Mutations in a nanobody designed against a DUF1292 domain-containing protein

The target was a DUF1292 domain-containing protein from the Terrabacteria group.

Target sequence: MSRISIKNMDGTMEEVDLVNAFKINELNKRFVILSKGESAGEGMSKIYVSEFIENEPGVYSLVGIKDDQIWQRVKEAMKQIVES

Starting nanobody, numbered sequentially: QVQLVESGGGSVQAGGSLRLSCAASGNTSIIDAMGWFRQGPGKEREGVASILTANGNTYYTDSVKGRFTISQDNAKNTIYLQMNSLKPEDTAMYFCAGQAILDYEKGVLILKMYWGRGTQVTVSS

The two are predicted to dock like this:
């Protein structure tokens, strides 16, 4: 895993671990899987999934997933992704 | 809840073969991926191979590509690691692992890892 700096929607910067990234072709959207090193109990950890958008060449923003149908599709895709 | 039991470890000479098995029991329907990790003497644990239970896609670390093959028998909730052309550097404790992805809230999931106790593989010159 790599540590990366991301710009939150409110403009603040945060360092997080990049776990993986993927695209869902039917949505034409790209997503990142992030970790903040948070335990959620015995053998469990929180992971965050966010859409990312290229605003300009080489410039990316993270966008929260607000649409329930998109979130459901993202959860289905996660079952086919190998953790690295 | 979920239990993973490895078998098939042992000692072989370099160039030999072994086949590891990992049987999963309990609430196995929640497992989205299974795989093998290994830890050699004085080394950090490393991923070896993994398989996605839904579509059967496989992934391998570079050092074992072409020599190791992961496979699954979903009817038995079991995965296998066929290890061919073994080298002394493959000597390690091999661990079976299972992964479940659980709901938490929109945009957030819980990653749950399950581990077996491990099986020793020793490859002599």
């Amino acid at each position: 895993m790599s540590r990366i700096s991301i710009k939150n929607m409110d403009g603040t910067m945060e360092e997080v671990d990049l776990v993986n990234a993927f695209k869902i072709n039917e949505l034409n959207k790209r997503f990142v899987i992030l970790s903040k090193g948070e335990s959620a109990g015995e053998g469990m950890s929180k992971i965050y999934v966010s859409e990312f958008i290229e605003n300009e060449p080489g410039v990316y923003s993270l966008v929260g997933i607000k649409d329930d149908q998109i979130w459901q599709r993202v959860k289905e895709a996660m079952k086919q992704i190998v953790e690295s | 809840q979920v239990q993973l039991v490895e078998s098939g470890g042992g000692s072989v000479q370099a160039g030999g073969s072994l086949r590891l098995s990992c049987a999963a029991s309990g609430n196995t329907s929640i497992i989205d991926a299974m795989g093998w990790f290994r830890q050699g003497p004085g080394k950090e644990r490393e991923g070896v191979a993994s398989i996605l239970t839904a579509n059967g896609n496989t992934y391998y670390t570079d050092s074992v590509k072409g020599r190791f093959t992961i496979s699954q028998d979903n009817a038995k909730n079991t995965i296998y690691l066929q290890m061919n052309s073994l080298k002394p550097e493959d000597t390690a404790m091999y661990f079976c692992a299972g992964q479940a992805i659980l709901d938490y809230e929109k945009g957030v999931l819980i990653l749950k890892m399950y581990w077996g106790r491990g099986t020793q593989v020793t490859v002599s010159s």

All structures and binding changes described here were computed predictions, not measurements.

The first design combined Asn55Arg in CDR2 with Asp103Tyr in CDR3. Asn55 had grazed target Gln80, and Asp103 had formed a salt bridge with target Lys75. Incorporating the pair was predicted to reduce affinity sharply relative to the starting baseline. No reliable binding pose emerged. Losing the charge pair was a plausible cause, although the arginine may also have contributed.

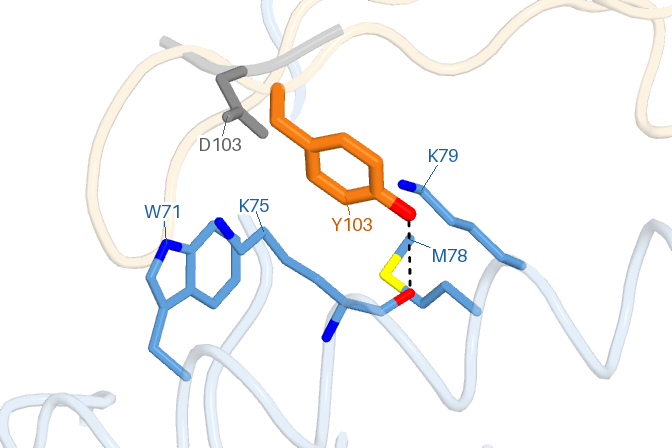
Asp103Tyr near target Trp71, Lys75, Met78 and Lys79, with the old side chain gray, the new one orange and target residues blue. Here and below, any dashes link polar atoms that lie close in one sampled model; only those that persist from model to model count as bonds in the text.

Leu109Lys and Ile110Thr altered adjacent CDR3 residues. Leu109 had packed against target Ile47, Trp71, Lys75 and Met78, and Ile110 against target Met44 and Lys46. Predicted binding was far worse than the baseline's, and the nanobody could not be placed with confidence. A charge in the largely hydrophobic site around position 109 was probably costly, and threonine offered less nonpolar surface than isoleucine.

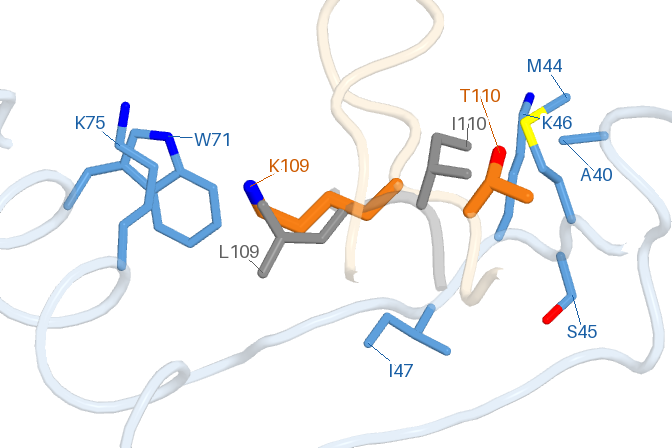
Leu109Lys and Ile110Thr laid onto the earlier design's pose, near target Met44, Lys46, Ile47, Trp71 and Lys75.

Val108Met and Met113Lys also lay in CDR3, where Val108 had touched target Lys46 and Tyr48, and Met113 had made a backbone hydrogen bond with target Gly43. In the computational screen, they left binding about unchanged and were not kept. Met108 touched only Tyr48, while Lys113 preserved the backbone bond, which needs no particular side chain.

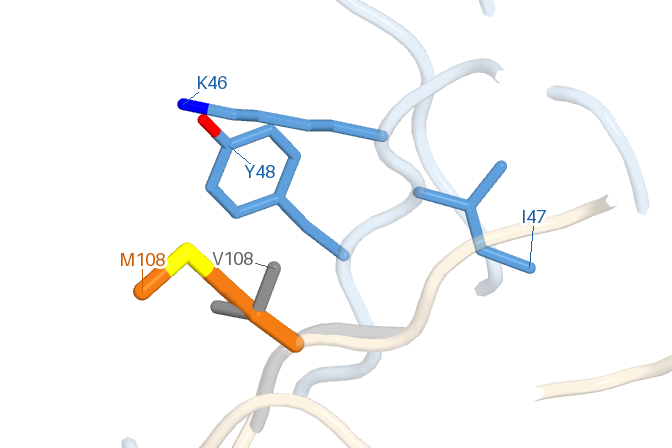
Val108Met beside target Lys46, Ile47 and Tyr48.

The next design carried Asp32Tyr in CDR1, where the aspartate had rested against target Lys79, and Leu109Ile at the hydrophobic site. This binder was predicted to match the baseline, which was retained. Tyr32 still met Lys79. Ile109 lost the contact with target Lys75 but kept Ile47, Trp71 and Met78, suggesting that a similarly sized aliphatic residue sufficed.

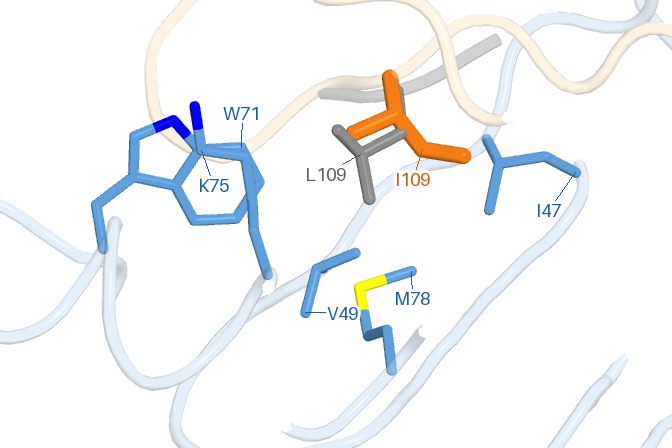
Leu109Ile among target Ile47, Val49, Trp71, Lys75 and Met78.

Asp32Trp and Leu109Arg replaced the same two residues, with their contacts to target Lys79 and the hydrophobic site. Incorporating them was expected to reduce affinity greatly, and no dependable pose was found. As with lysine, a positive charge at 109 probably suited neither the nonpolar surroundings nor nearby target Lys75, though the tryptophan's effect was not separated.

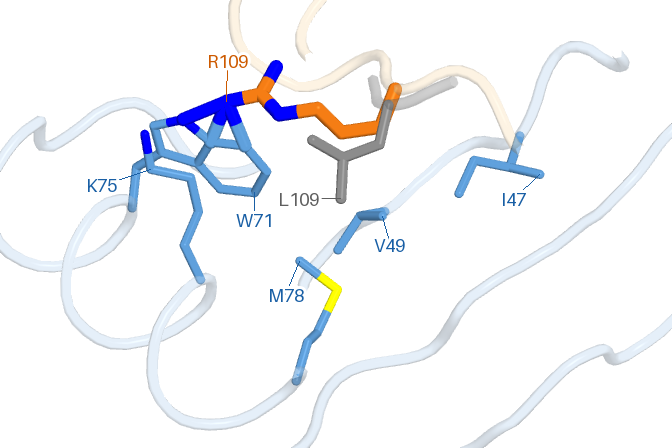
Leu109Arg near target Ile47, Val49, Trp71, Lys75 and Met78.

Leu52Ser in CDR2 was paired with Ile101Phe in CDR3. Leu52 had lain against target Gln80 and Val82, and Ile101 against target Met78. Modelled binding was better, and this design became the baseline. Ser52 hydrogen-bonded to the backbone of target Lys79, while Phe101 reached target Ile47 as well as Met78. Binder Asn57 gained a bond to the Gln80 backbone, and binder Asn55 and Tyr59 packed against target Gln80 and Glu83, respectively. The small serine may have let CDR2 settle closer while the ring covered more hydrophobic surface.

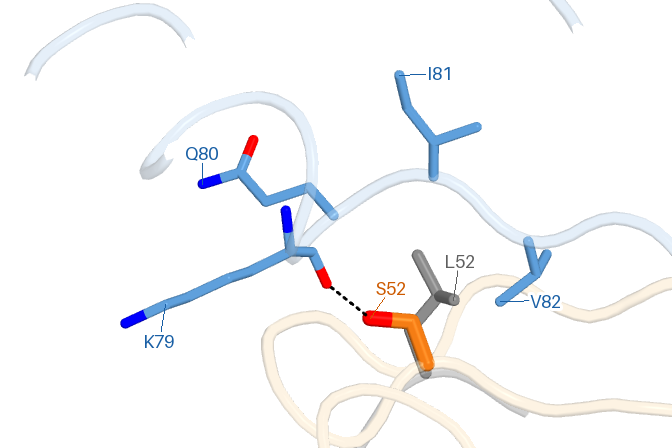
Leu52Ser beside target Lys79, Gln80, Ile81 and Val82.

Asp32Glu lengthened the residue touching target Lys79, and Gly107Phe replaced a CDR3 glycine that had paired with the backbone of target Val49. The screen predicted weaker binding, so both were dropped. Glu32 kept its contact, and Phe107 kept the pairing and added packing on target Ile65 and Trp71. However, binder Lys106 lost its contact with Ile65 and its bond to the target Lys66 backbone, suggesting that the ring crowded its neighbor.

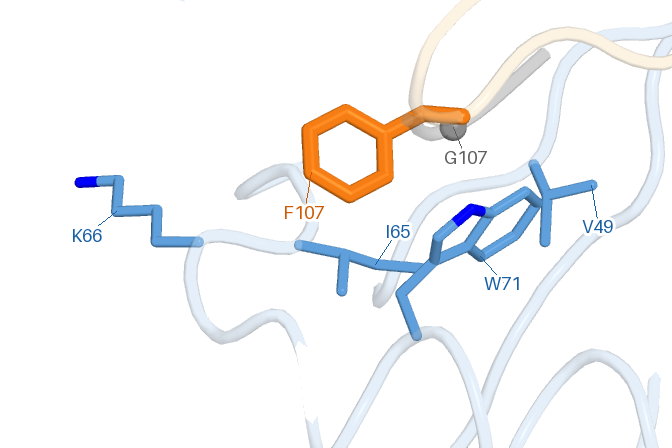
Gly107Phe near target Val49, Ile65, Lys66 and Trp71.

Asn55Ser alone shortened a CDR2 residue that had packed against target Gln80. The resulting binder was computed to perform like the baseline and was not adopted. Ser55 kept the packing and added a hydrogen bond to the Gln80 backbone, with no evident net benefit.

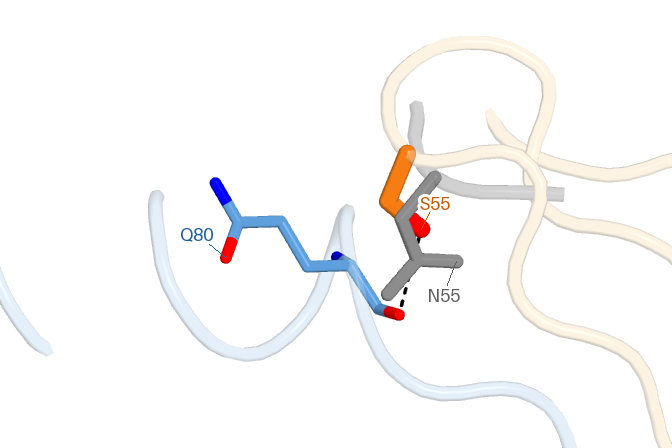
Asn55Ser beside target Gln80.

Tyr104Asp and Lys106Pro were tested together in CDR3. Tyr104 had leaned on target Lys46. Lys106 had touched target Ile65, Lys66 and Trp71, bonded to the Lys66 backbone and formed a salt bridge with target Asp68. Incorporating both was predicted to lower affinity, and the baseline stood. Asp104 hardly reached Lys46 despite its opposite charge, and Pro106 retained only Trp71. The shorter side chains probably gave up too much contact.

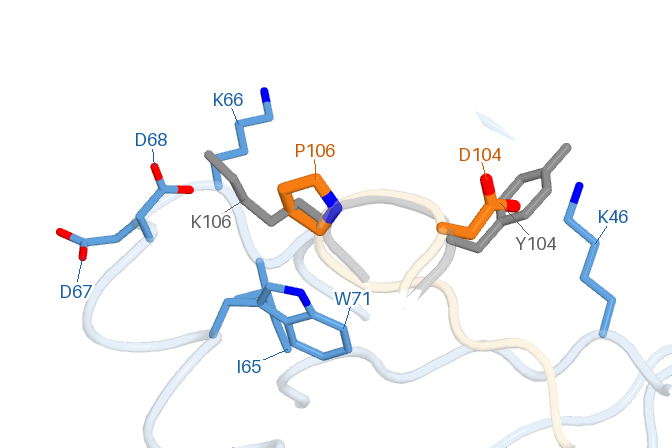
Tyr104Asp and Lys106Pro near target Lys46, Ile65, Lys66, Asp68 and Trp71.

Lys106Trp replaced the same salt-bridging lysine, while Met113Thr changed the backbone partner of target Gly43. Against the baseline, the computed result was worse, and neither was kept. Trp106 packed against target Ile65, Lys66, Asp68 and Trp71 and hydrogen-bonded to Asp68, but the salt bridge and the Lys66 backbone bond were gone. Thr113 kept its pairing. The bulky ring may have fitted poorly, although either mutation could have been responsible.

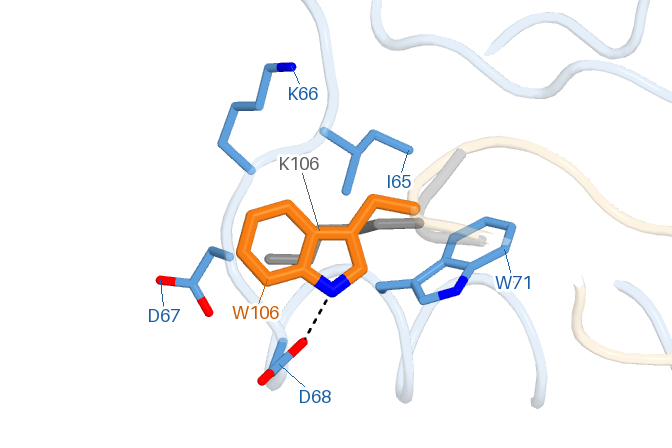
Lys106Trp near target Ile65, Lys66, Asp68 and Trp71.

Asp32Asn removed the charge beside target Lys79, and Leu111Val shortened a CDR3 residue that had paired with the target Ser45 backbone and touched target Ile47. The screen predicted stronger binding, and the pair entered the baseline. Both positions kept their contacts, and binder Phe101 gained one with Lys79. Valine's preference for extended strands may have helped, but the contacts did not clearly explain the gain.

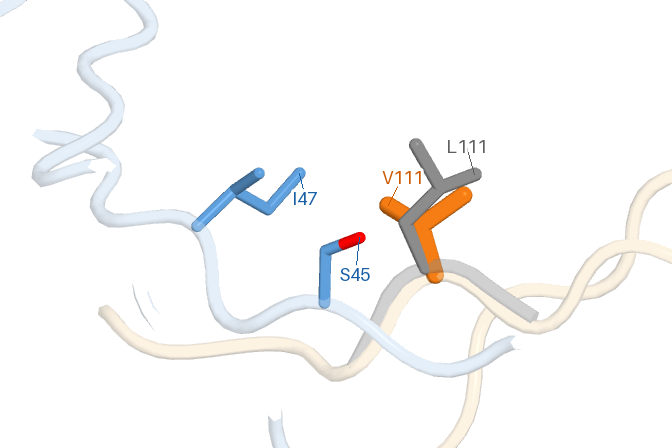
Leu111Val beside target Ser45 and Ile47.

Asn55Lys and Tyr104Trp enlarged residues that had rested on target Gln80 and Lys46, respectively. The binder carrying them was predicted to fall far short of the baseline and was discarded. Lys55 still touched Gln80, but Trp104 only brushed Lys46, and binder Ser52 lost its bond to the target Lys79 backbone. As with the earlier arginine, a long cationic residue at 55 may have disturbed CDR2, but neither was tested alone.

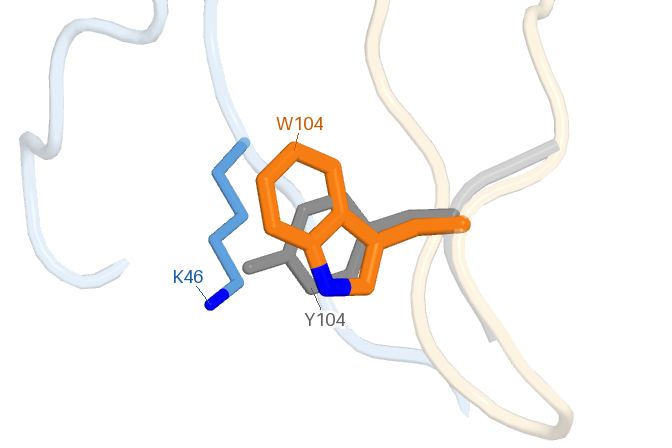
Tyr104Trp beside target Lys46.

Gln99Arg changed a CDR3 residue that had made no stable contact with the target. Incorporating it was predicted to boost affinity, and it joined the baseline. Arg99 hydrogen-bonded to the backbone of target Met78, Lys79 and Ile81, where a helix gives way to a loop. Its long side chain and multiple hydrogen-bond donors probably suited the carbonyls exposed there. Binder Ala54 also gained contact with Lys79, while binder Ser50 lost a bond to the target Glu83 backbone.

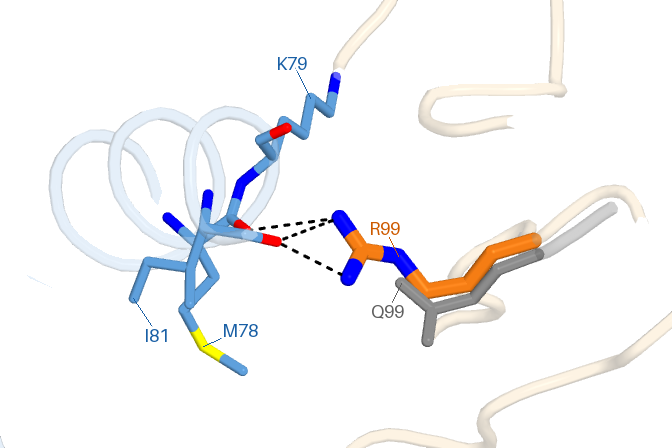
Gln99Arg near target Met78, Lys79 and Ile81.

Tyr59His altered a CDR2 residue lying along target Val82, Glu83 and Ser84, and Leu109Tyr placed a ring in the hydrophobic site around target Ile47 and Trp71. Modelled binding was far worse than the baseline's, and both were rejected. His59 no longer reached Ser84. Tyr109 kept the leucine's partners, but binder Arg99 and Phe101 both lost their interactions with target Lys79. An oversized residue at 109 may have displaced them, though the histidine could share the blame.

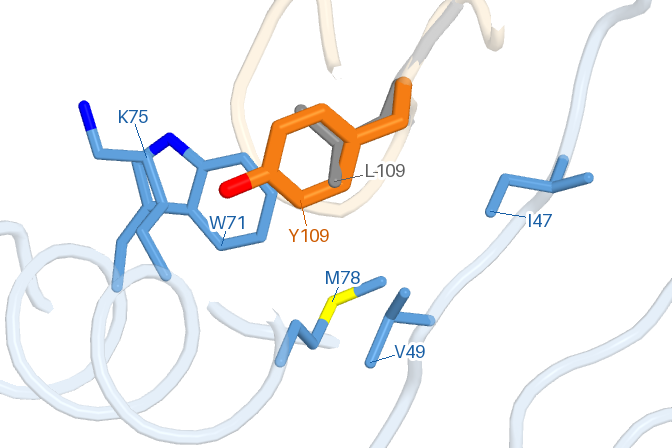
Leu109Tyr among target Ile47, Val49, Trp71, Lys75 and Met78.

Leu102Met changed a CDR3 residue that had scarcely met target Met44, and Lys106Ile replaced the lysine engaging target Lys66, Asp68 and Trp71. The screen predicted essentially unchanged binding, so the baseline remained. Met102 packed against Met44, and Ile106 against target Ile65, Lys66 and Trp71. Added nonpolar contact may have offset the lost polar bonds, implying that the Asp68 salt bridge was replaceable.

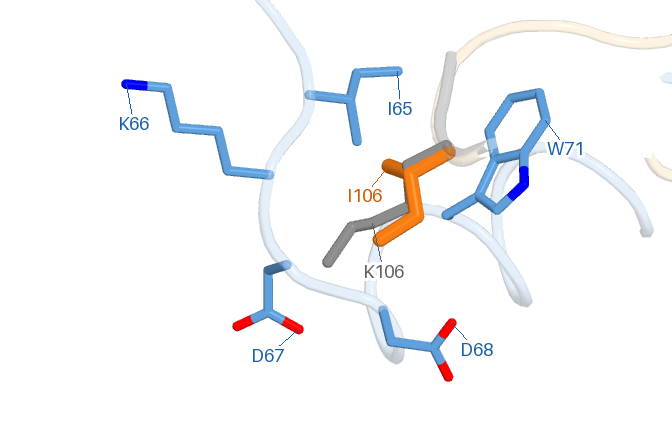
Lys106Ile near target Ile65, Lys66, Asp68 and Trp71.

Ser52Val replaced the serine that had bonded to the target Lys79 backbone and touched target Gln80. This binder was predicted to underperform the baseline and was set aside. Val52 packed against Gln80 and Val82, as the original leucine had, but could not supply the hydroxyl's bond. Binder Ala54, Asn55 and Asn57 also lost interactions, supporting the inference that a small polar residue at 52 seated the whole loop.

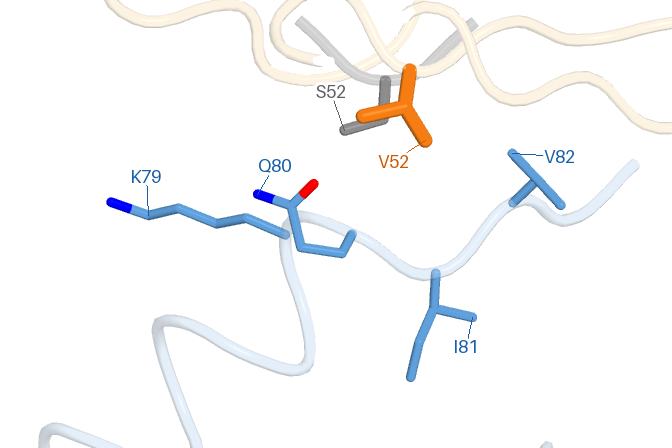
Ser52Val beside target Lys79, Gln80, Ile81 and Val82.

Asn55Ser was tested again, now that Asn55 both packed against and hydrogen-bonded to target Gln80. Incorporating it was not expected to alter affinity, and asparagine stayed. Ser55 kept the packing and bonded to the Gln80 backbone, so the two small polar residues appeared interchangeable.

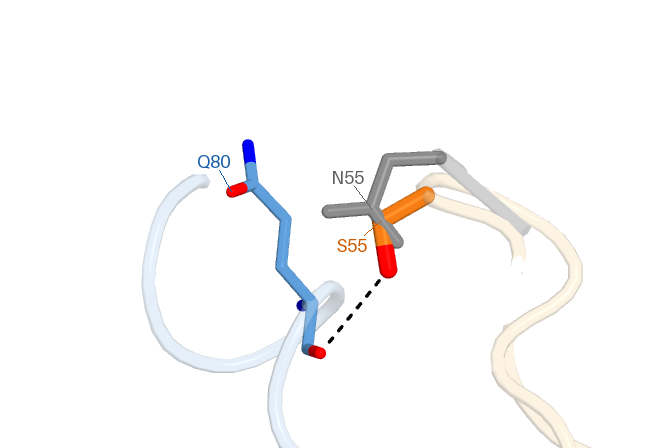
Asn55Ser next to target Gln80.

The best design overall carried Asp32Asn, Leu52Ser, Gln99Arg, Ile101Phe and Leu111Val. It had a confidently modelled interface and was predicted to bind far better than the starting nanobody.

Final sequence: QVQLVESGGGSVQAGGSLRLSCAASGNTSIINAMGWFRQGPGKEREGVASISTANGNTYYTDSVKGRFTISQDNAKNTIYLQMNSLKPEDTAMYFCAGRAFLDYEKGVLIVKMYWGRGTQVTVSS

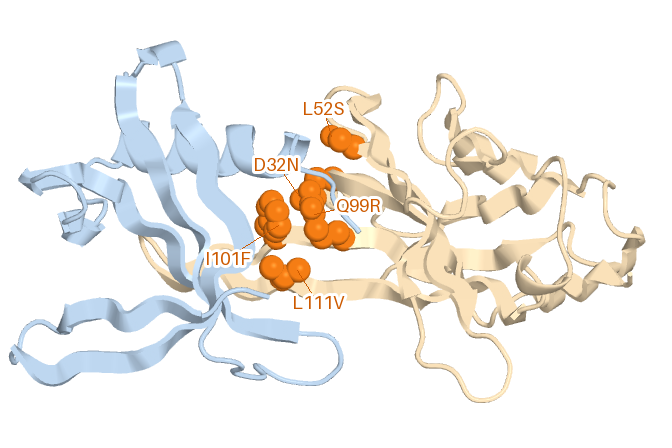
The final complex, with the target pale blue, the binder pale orange and side chains that differ from the start as orange spheres.

Overall, the predictions favored an extended CDR3 whose residues 107, 109, 111 and 113 paired with the backbone of target Val49, Ile47, Ser45 and Gly43. Along it, they favored glycine at 107, leucine or isoleucine at 109 against target Ile47, Trp71 and Met78, and valine at 111. Around target Met78 to Ile81, they favored arginine at binder position 99 and serine at 52 to bond with the backbone, and a small polar residue at 55. Phe101 and Asn32 belonged to improved designs but, like Val111, were never tested alone.

The predictions also supported keeping binder Asp103 opposite target Lys75, Tyr104 and Ile110 against target Lys46, and Tyr59 along the target's C-terminus, with lysine or possibly isoleucine at 106. Valine at 52 was disfavored on its own. On the less certain evidence of paired mutations, the changes to avoid were a positive charge or aromatic ring at 109, a long basic residue at 55, proline or tryptophan at 106, and bulk at 107.